Tuning a minibinder against a DjlA-like domain

The target is a Bacteroidota protein annotated as containing a co-chaperone DjlA N-terminal domain.

Target sequence: MDIVTRKQLNILIQLAEADKHFSTLERERIFEIAKKRNFPLEAVKDLIKTPEPIGSFGALSNDQKFEYLYSCIDLMLIDEKIFDSEIIFCIDIAIKLGFKKNVVIFLKDEIHNYPMADLKRMVFERYT

Starting binder, 90 residues: GIRRELREIAEEGKDNEDIVVLAKLLEKLLRETERENSREILEELRTEAEIYRSIAETHEDEADEEDRELFRKLKERAEELIRYIERKLS

Modelled complex:
């Protein structure tokens, strides 16, 4: 079982629960990430029932740090509603990953305007 | 059939967006399955149906009594769709 994927899914589940409504669309995205990574769906169901403490990210590569941040922003935007609790959660995660907090608003506004590789380059150039 | 049952579930649960969205996802997946003959694509559709079954189950675990019944029905429709896909693959 991939610990990097498990930590990512745990963060996303807690983000989805930040506004106390874990929607069908948010569940779909989380299960899709798990499927893509060959992470067991039963383990996702277990994390939903019993979320784990969010630990440190010191062992992550820069690619993994960006992927965690990108997936959080992508999940936050999946519904038409964006709540302050979700933005606050994403800022906390961004800071723990080593990014400047303004990266969250940048990605929220620009995630659909650029290819992922360009966003990644801009984020590491401007928001670390 | 599955399509008619999905529409009935969506109408009964129309005040719960999560029920309506999941019913629509399952109906879309059923339509894709009906017109698909590629084994590779049918296996992908089966995986999607497994995801929708899992989503229904996680909602069922958290829902109140009335919505729980509707999510259970959605889970059962997803299981029927999985069996239909498996018949096409056999």
């Amino acid at each position: 079982m991939d610990i990097v994927t498990r930590k990512q899914l745990n963060i996303l589940i807690q983000l989805a629960e930040a506004d106390k409504h874990f929607s069908t669309l948010e569940r779909e995205r989380i299960f899709e990430i798990a499927k893509k990574r060959n992470f067991p769906l039963e383990a996702v169901k277990d994390l939903i029932k019993t979320p784990e403490p969010i630990g440190s990210f010191g062992a992550l590569s820069n690619d993994q740090k960006f992927e965690y941040l990108y997936s959080c922003i992508d999940l936050m935007l999946i519904d038409e509603k964006i709540f302050d609790s979700e933005i606050i959660f994403c800022i906390d995660i961004a800071i723990k990953l080593g990014f400047k907090k303004n990266v969250v608003i940048f990605l929220k506004d620009e995630i659909h305007n650029y290819p992922m590789a360009d966003l990644k380059r801009m984020v590491f150039e401007r928001y670390t | 059939g599955i399509r008619r049952e999905l529409r009935e579930i969506a109408e009964e649960g129309k005040d719960n967006e999560d029920i309506v969205v999941l019913a629509k996802l399952l109906e879309k997946l059923l339509r894709e399955t009906e017109r698909e003959n590629s084994r590779e694509i049918l296996e992908e559709l089966r995986t999607e149906a497994e995801i929708y079954r899992s989503i229904a189950e996680t909602h069922e675990d958290e829902a109140d009594e009335e919505d729980r019944e509707l999510f259970r029905k959605l889970k059962e429709r997803a299981e029927e769709l999985i069996r239909y896909i498996e018949r096409k693959l056999s």

The site runs from the target's H21–S23 loop across a helical surface spanning T24 to K49, and includes K81 in another loop. Every structure and binding effect here comes from computer prediction, with nothing measured. Substitutions are always in the binder, and each candidate is built on and compared with the incumbent, the best design so far.

Q: How does L22V/E50R affect recognition of the target?

A: Predicted recognition suffers. Valine in helix 2 still rests against target T24, while position 50 in helix 3 loses a marginal contact with target L41. Either the smaller side chain or the charge reversal could be responsible.

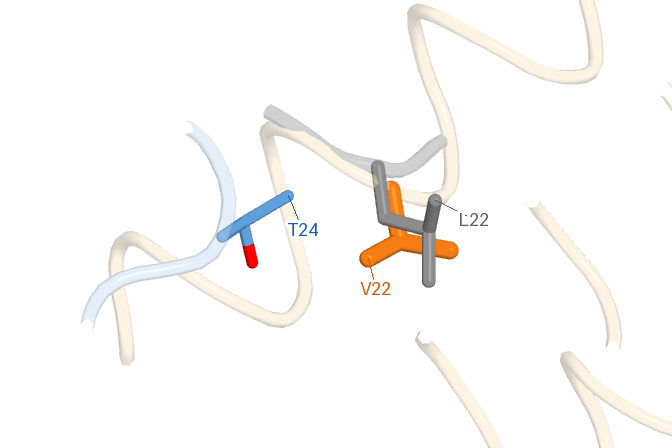
L22V beside target T24, with the old side chain gray, the new one orange and target residues blue. Throughout, dashed lines are the polar contacts of just the one model drawn; the text goes by what most predictions agree on, which may be fewer bonds.

Q: Does L25W raise binding?

A: No, it sharply lowers predicted binding. The leucine only grazes target T24 and E28, and with tryptophan no reliable bound arrangement emerges. There may be too little room for the large ring.

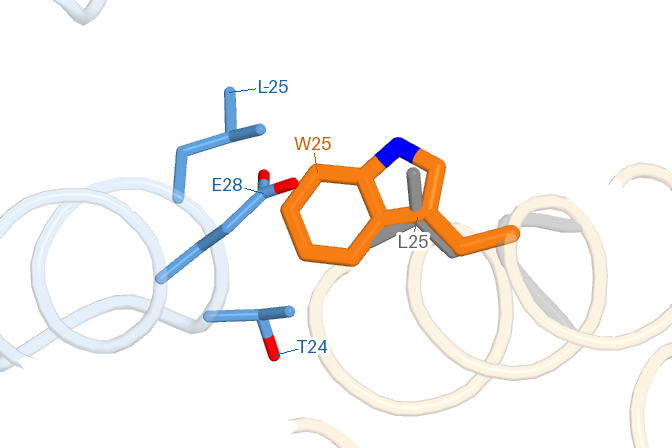
L25W overlaid on the earlier pose, with target T24, L25 and E28.

Q: Any binding benefit from D18Q/E57W?

A: None; it is a predicted liability. Glutamine keeps the aspartate's hydrogen bonds to target T24 but loses the one to H21. Tryptophan still touches target K45 but cannot form the glutamate's salt bridge. Either loss could matter.

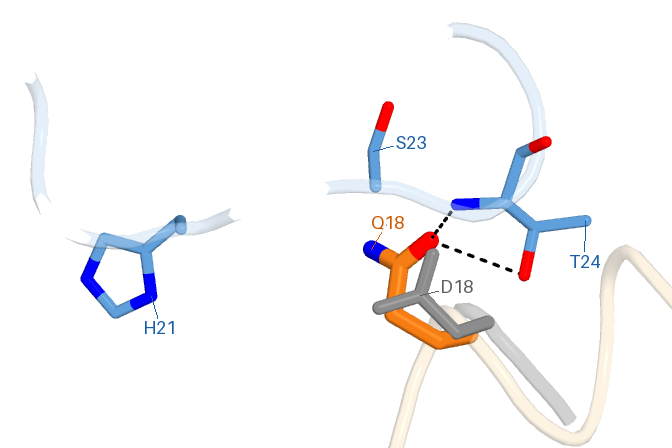
D18Q with target H21, S23 and T24.

Q: Does E8R/Y52H make the association less stable?

A: No, the modelled association becomes more stable, and this is the new incumbent. Position 8 in helix 1 has no lasting target contact before or after. Histidine 52 only brushes target E28, where tyrosine lay against it, and binder E17 gains a salt bridge to target K81. These contacts don't show which substitution helps.

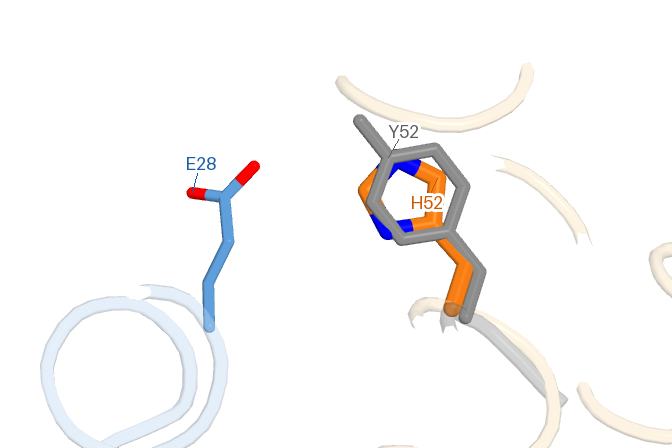
Y52H with target E28.

Q: What does L22P/E62L do to recognition?

A: Predicted recognition suffers badly, leaving no dependable docking. Proline may distort helix 2 where it meets target T24. Leucine removes the salt bridge from binder E62 to target R27, though it also ends an unfavorable approach to target E17.

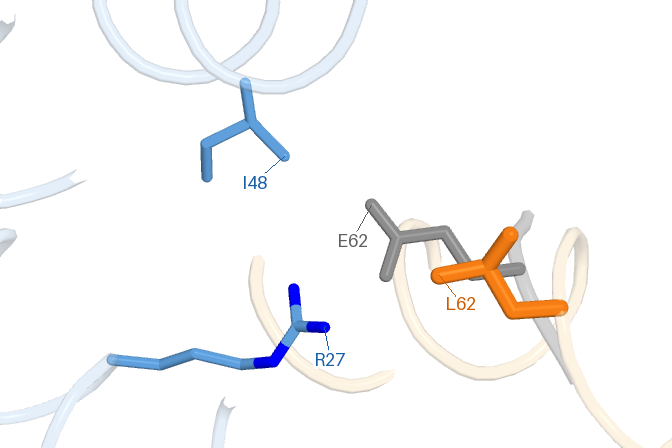
E62L with target R27 and I48.

Q: Is binding raised by D18Y/R53K?

A: No, predicted binding falls steeply. Tyrosine lies against target F22 and S23 and keeps a backbone hydrogen bond to T24, but the aspartate's other bonds to H21 and T24 vanish. Lysine 53 no longer sits near the like charge of target K45, so I suspect position 18.

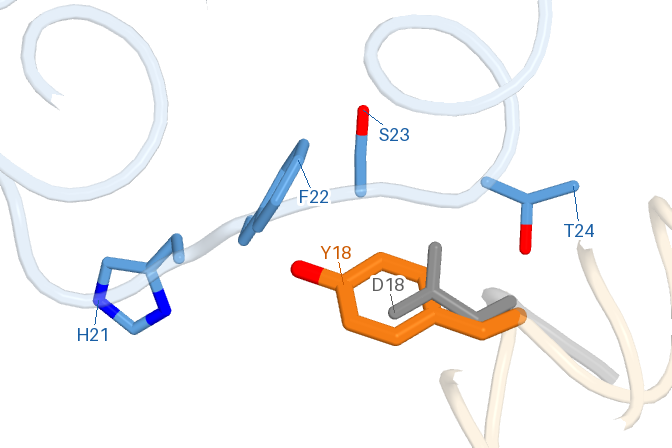
D18Y with target H21, F22, S23 and T24.

Q: Is there a benefit from D18L/H59I?

A: None. It is a severe predicted liability, with no convincing complex. Neither new side chain can hydrogen-bond, whereas binder D18 bonds to target H21 and T24, and binder H59 to T24 and R27. The two effects cannot be separated.

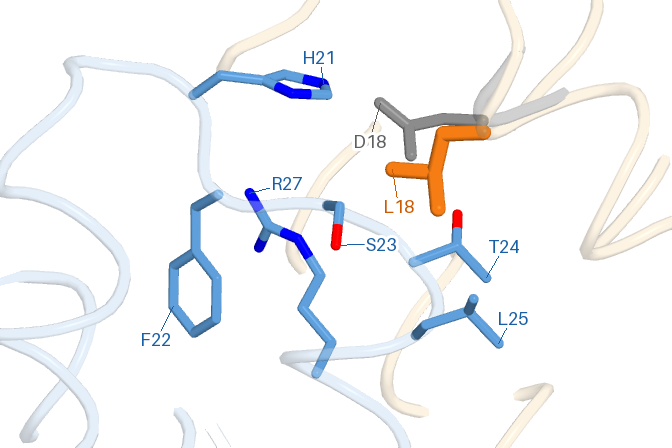
D18L overlaid on the earlier pose, with target H21, F22, S23, T24, L25 and R27.

Q: Does E17F destabilize the association?

A: Yes, greatly, in the prediction, and the binder finds no well-defined position. A helix 2 glutamate that pairs with target K81 becomes a bulky, uncharged ring. This candidate alone cannot distinguish lost charge from added hydrophobic bulk.

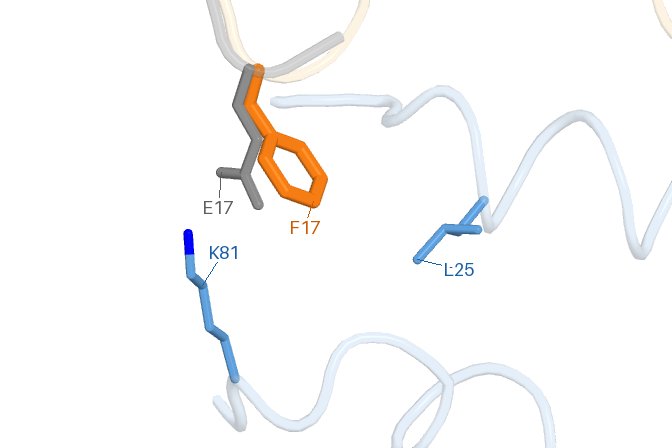
E17F overlaid on the earlier pose, with target L25 and K81.

Q: How well is the target recognized after E50A/E57R?

A: Much less well, by prediction, with no trustworthy docking. In the incumbent these glutamates form salt bridges with target K35 and K45 respectively. Both are removed, and arginine would put positive charge beside K45, plausibly turning attraction into repulsion.

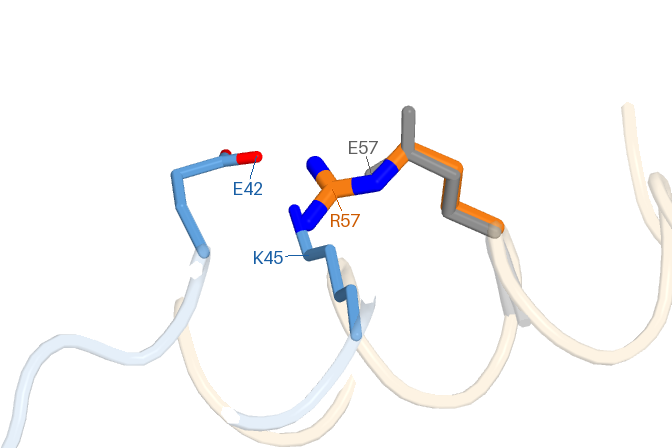
E57R overlaid on the earlier pose, with target E42 and K45.

Q: Does I55M/E62M raise binding?

A: No, predicted binding drops a long way and the complex becomes uncertain. Binder I55 nestles among target T24, R27, E28 and F31, where a longer, flexible methionine may fit poorly. The salt bridge from position 62 to target R27 is also sacrificed.

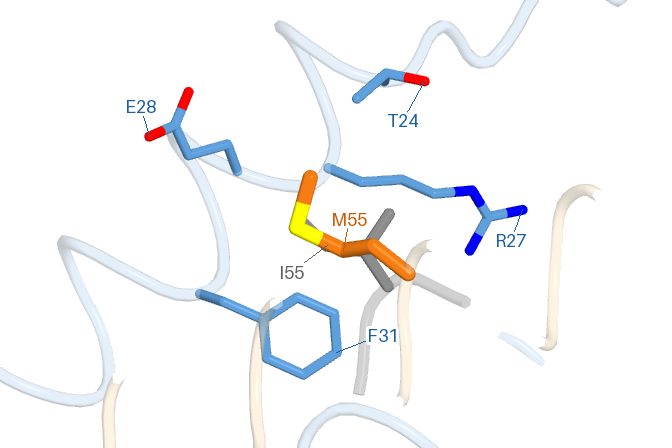
I55M with target T24, R27, E28 and F31.

Q: Any benefit from S54A?

A: No predicted benefit, no harm, so the incumbent stays. Alanine sits against target F31 as serine does, suggesting the hydroxyl is dispensable. Elsewhere, binder D61 gains a salt bridge to target K49 and binder I55 loses touch with target T24.

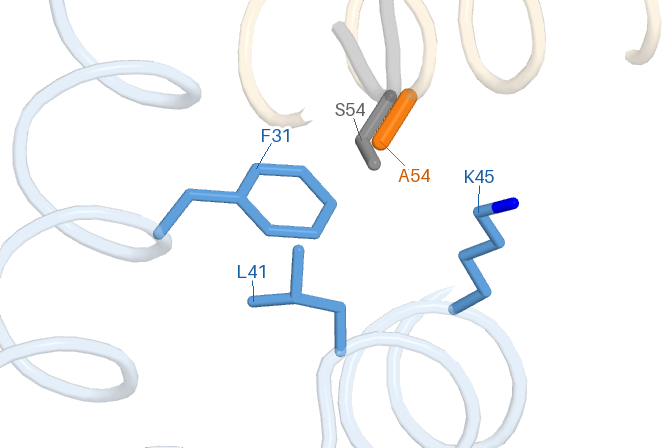
S54A with target F31, L41 and K45.

Q: Is the association less stable with E17Q?

A: No, modelled stability is about the same, and the incumbent stands. The salt bridge to target K81 disappears at no evident cost. E17F therefore probably suffers from its ring more than from the missing charge.

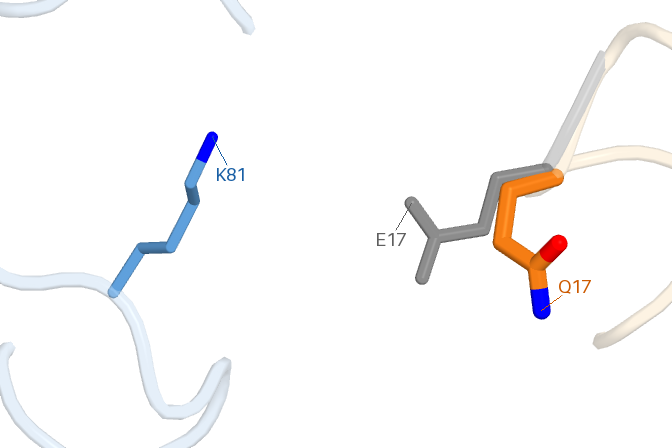
E17Q with target K81.

Q: What is the effect of L22F on recognition?

A: Predicted recognition suffers. Phenylalanine meets target T24 as leucine does, but binder I55 loses its contact there. New contacts elsewhere, including a hydrogen bond from binder H52 to target E28, don't compensate. The ring may nudge the helices out of place.

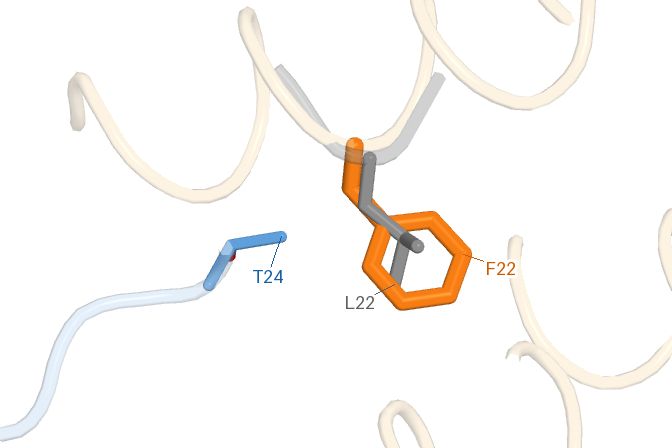
L22F with target T24.

Q: Does binding rise with I51V/E62W?

A: No, the prediction is far lower. The shorter valine keeps target F31 but trades E32 and K35 for L41. Tryptophan gives up the salt bridge to target R27 and merely skims I48. Every candidate replacing E62 has fared badly, though always alongside another substitution.

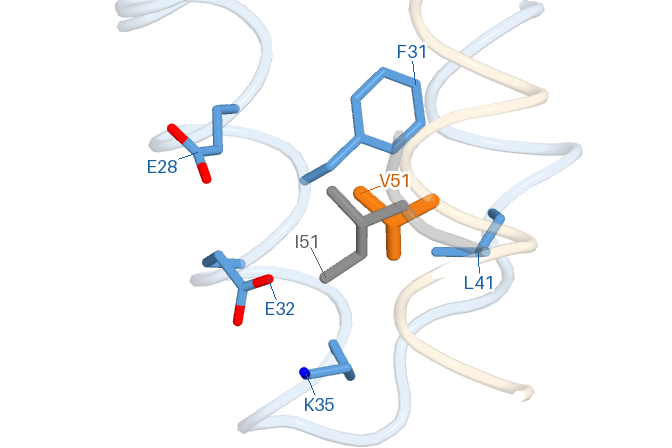
I51V with target E28, F31, E32, K35 and L41.

Q: Does L25F/H59I bring any benefit?

A: None; it is a large predicted liability. Phenylalanine hardly reaches target E28, and binder V21 and L22 lose their contacts with target L25 and T24 respectively. Isoleucine touches target T24 and R27 without histidine's hydrogen bonds. Bulk at 25 may displace helix 2, but H59I could contribute too.

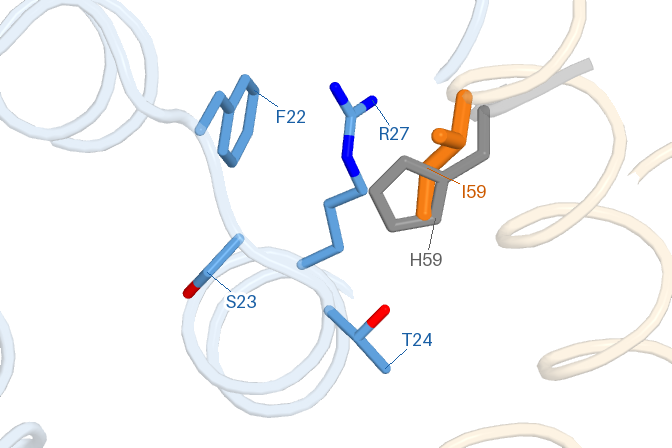
H59I with target F22, S23, T24 and R27.

Q: Does S54A/H59F make the association less stable?

A: No, it is predicted to be more stable, and becomes the incumbent. Alanine stays against target F31, while phenylalanine replaces hydrogen bonds to target T24 and R27 with packing. Binder H52 also bonds to target E28, and the K81 bridge lapses. Since S54A alone is neutral, H59F probably drives the gain. Histidine's bonds appear expendable, so any harm from H59I may reflect its branched shape.

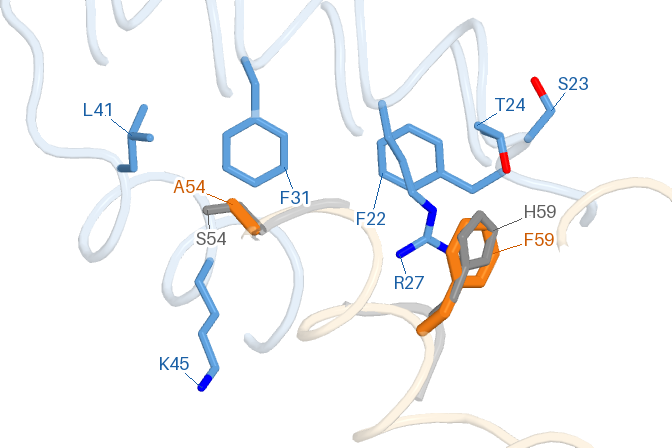
H59F and S54A with target F22, S23, T24, R27, F31, L41 and K45.

Q: How does I55T change recognition?

A: Predicted recognition improves, and the substitution is kept. Isoleucine lies against target R27, E28 and F31. Threonine gives up F31, touches T24 and R27, and hydrogen-bonds to E28, against which binder L25 and H52 now also settle. A small hydroxyl-bearing side chain seems to suit this charged spot.

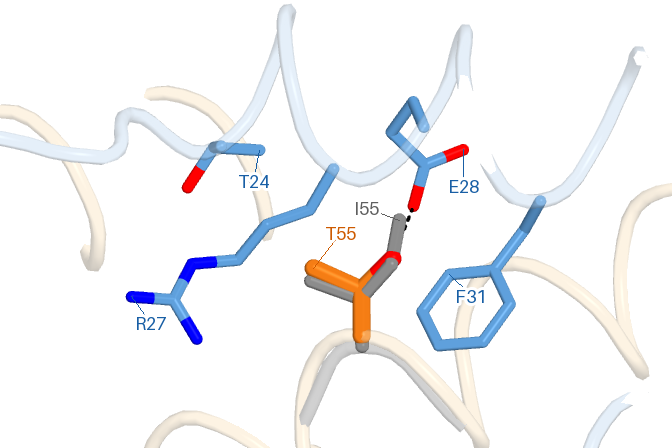
I55T with target T24, R27, E28 and F31.

The best design overall carries E8R/Y52H/S54A/T55's substitution I55T and H59F. It is predicted to bind far better than the start, with a confidently modelled interface.

Final sequence: GIRRELRRIAEEGKDNEDIVVLAKLLEKLLRETERENSREILEELRTEAEIHRATAETFEDEADEEDRELFRKLKERAEELIRYIERKLS

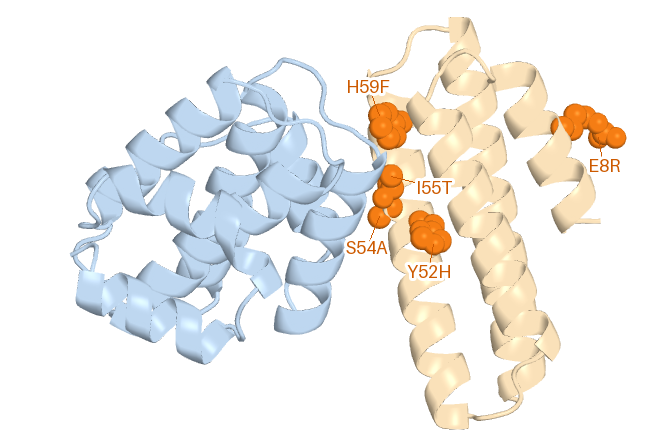
The final complex, with the target pale blue, the binder pale orange and side chains that differ from the start as orange spheres.

What does this target want? From helix 2, the predictions favor an aspartate at 18 to hydrogen-bond with target H21 and T24, supported by medium aliphatic side chains at 21, 22 and 25. Position 17 accepts glutamate or glutamine. Aromatic rings at 17, 22 and 25 are best avoided, and probably proline within the helix.

From helix 3, they favor I51, a small residue at 54 and T58 around target F31. Threonine at 55 and histidine at 52 supply hydrogen bonds to target E28, and phenylalanine at 59 covers target S23, T24 and R27.

Around this center, binder E50, E57, D61 and E62 pair with target K35, K45, K49 and R27 respectively. The predictions favor keeping those acids and D18, although D61 is never varied and the rest are changed only in double substitutions.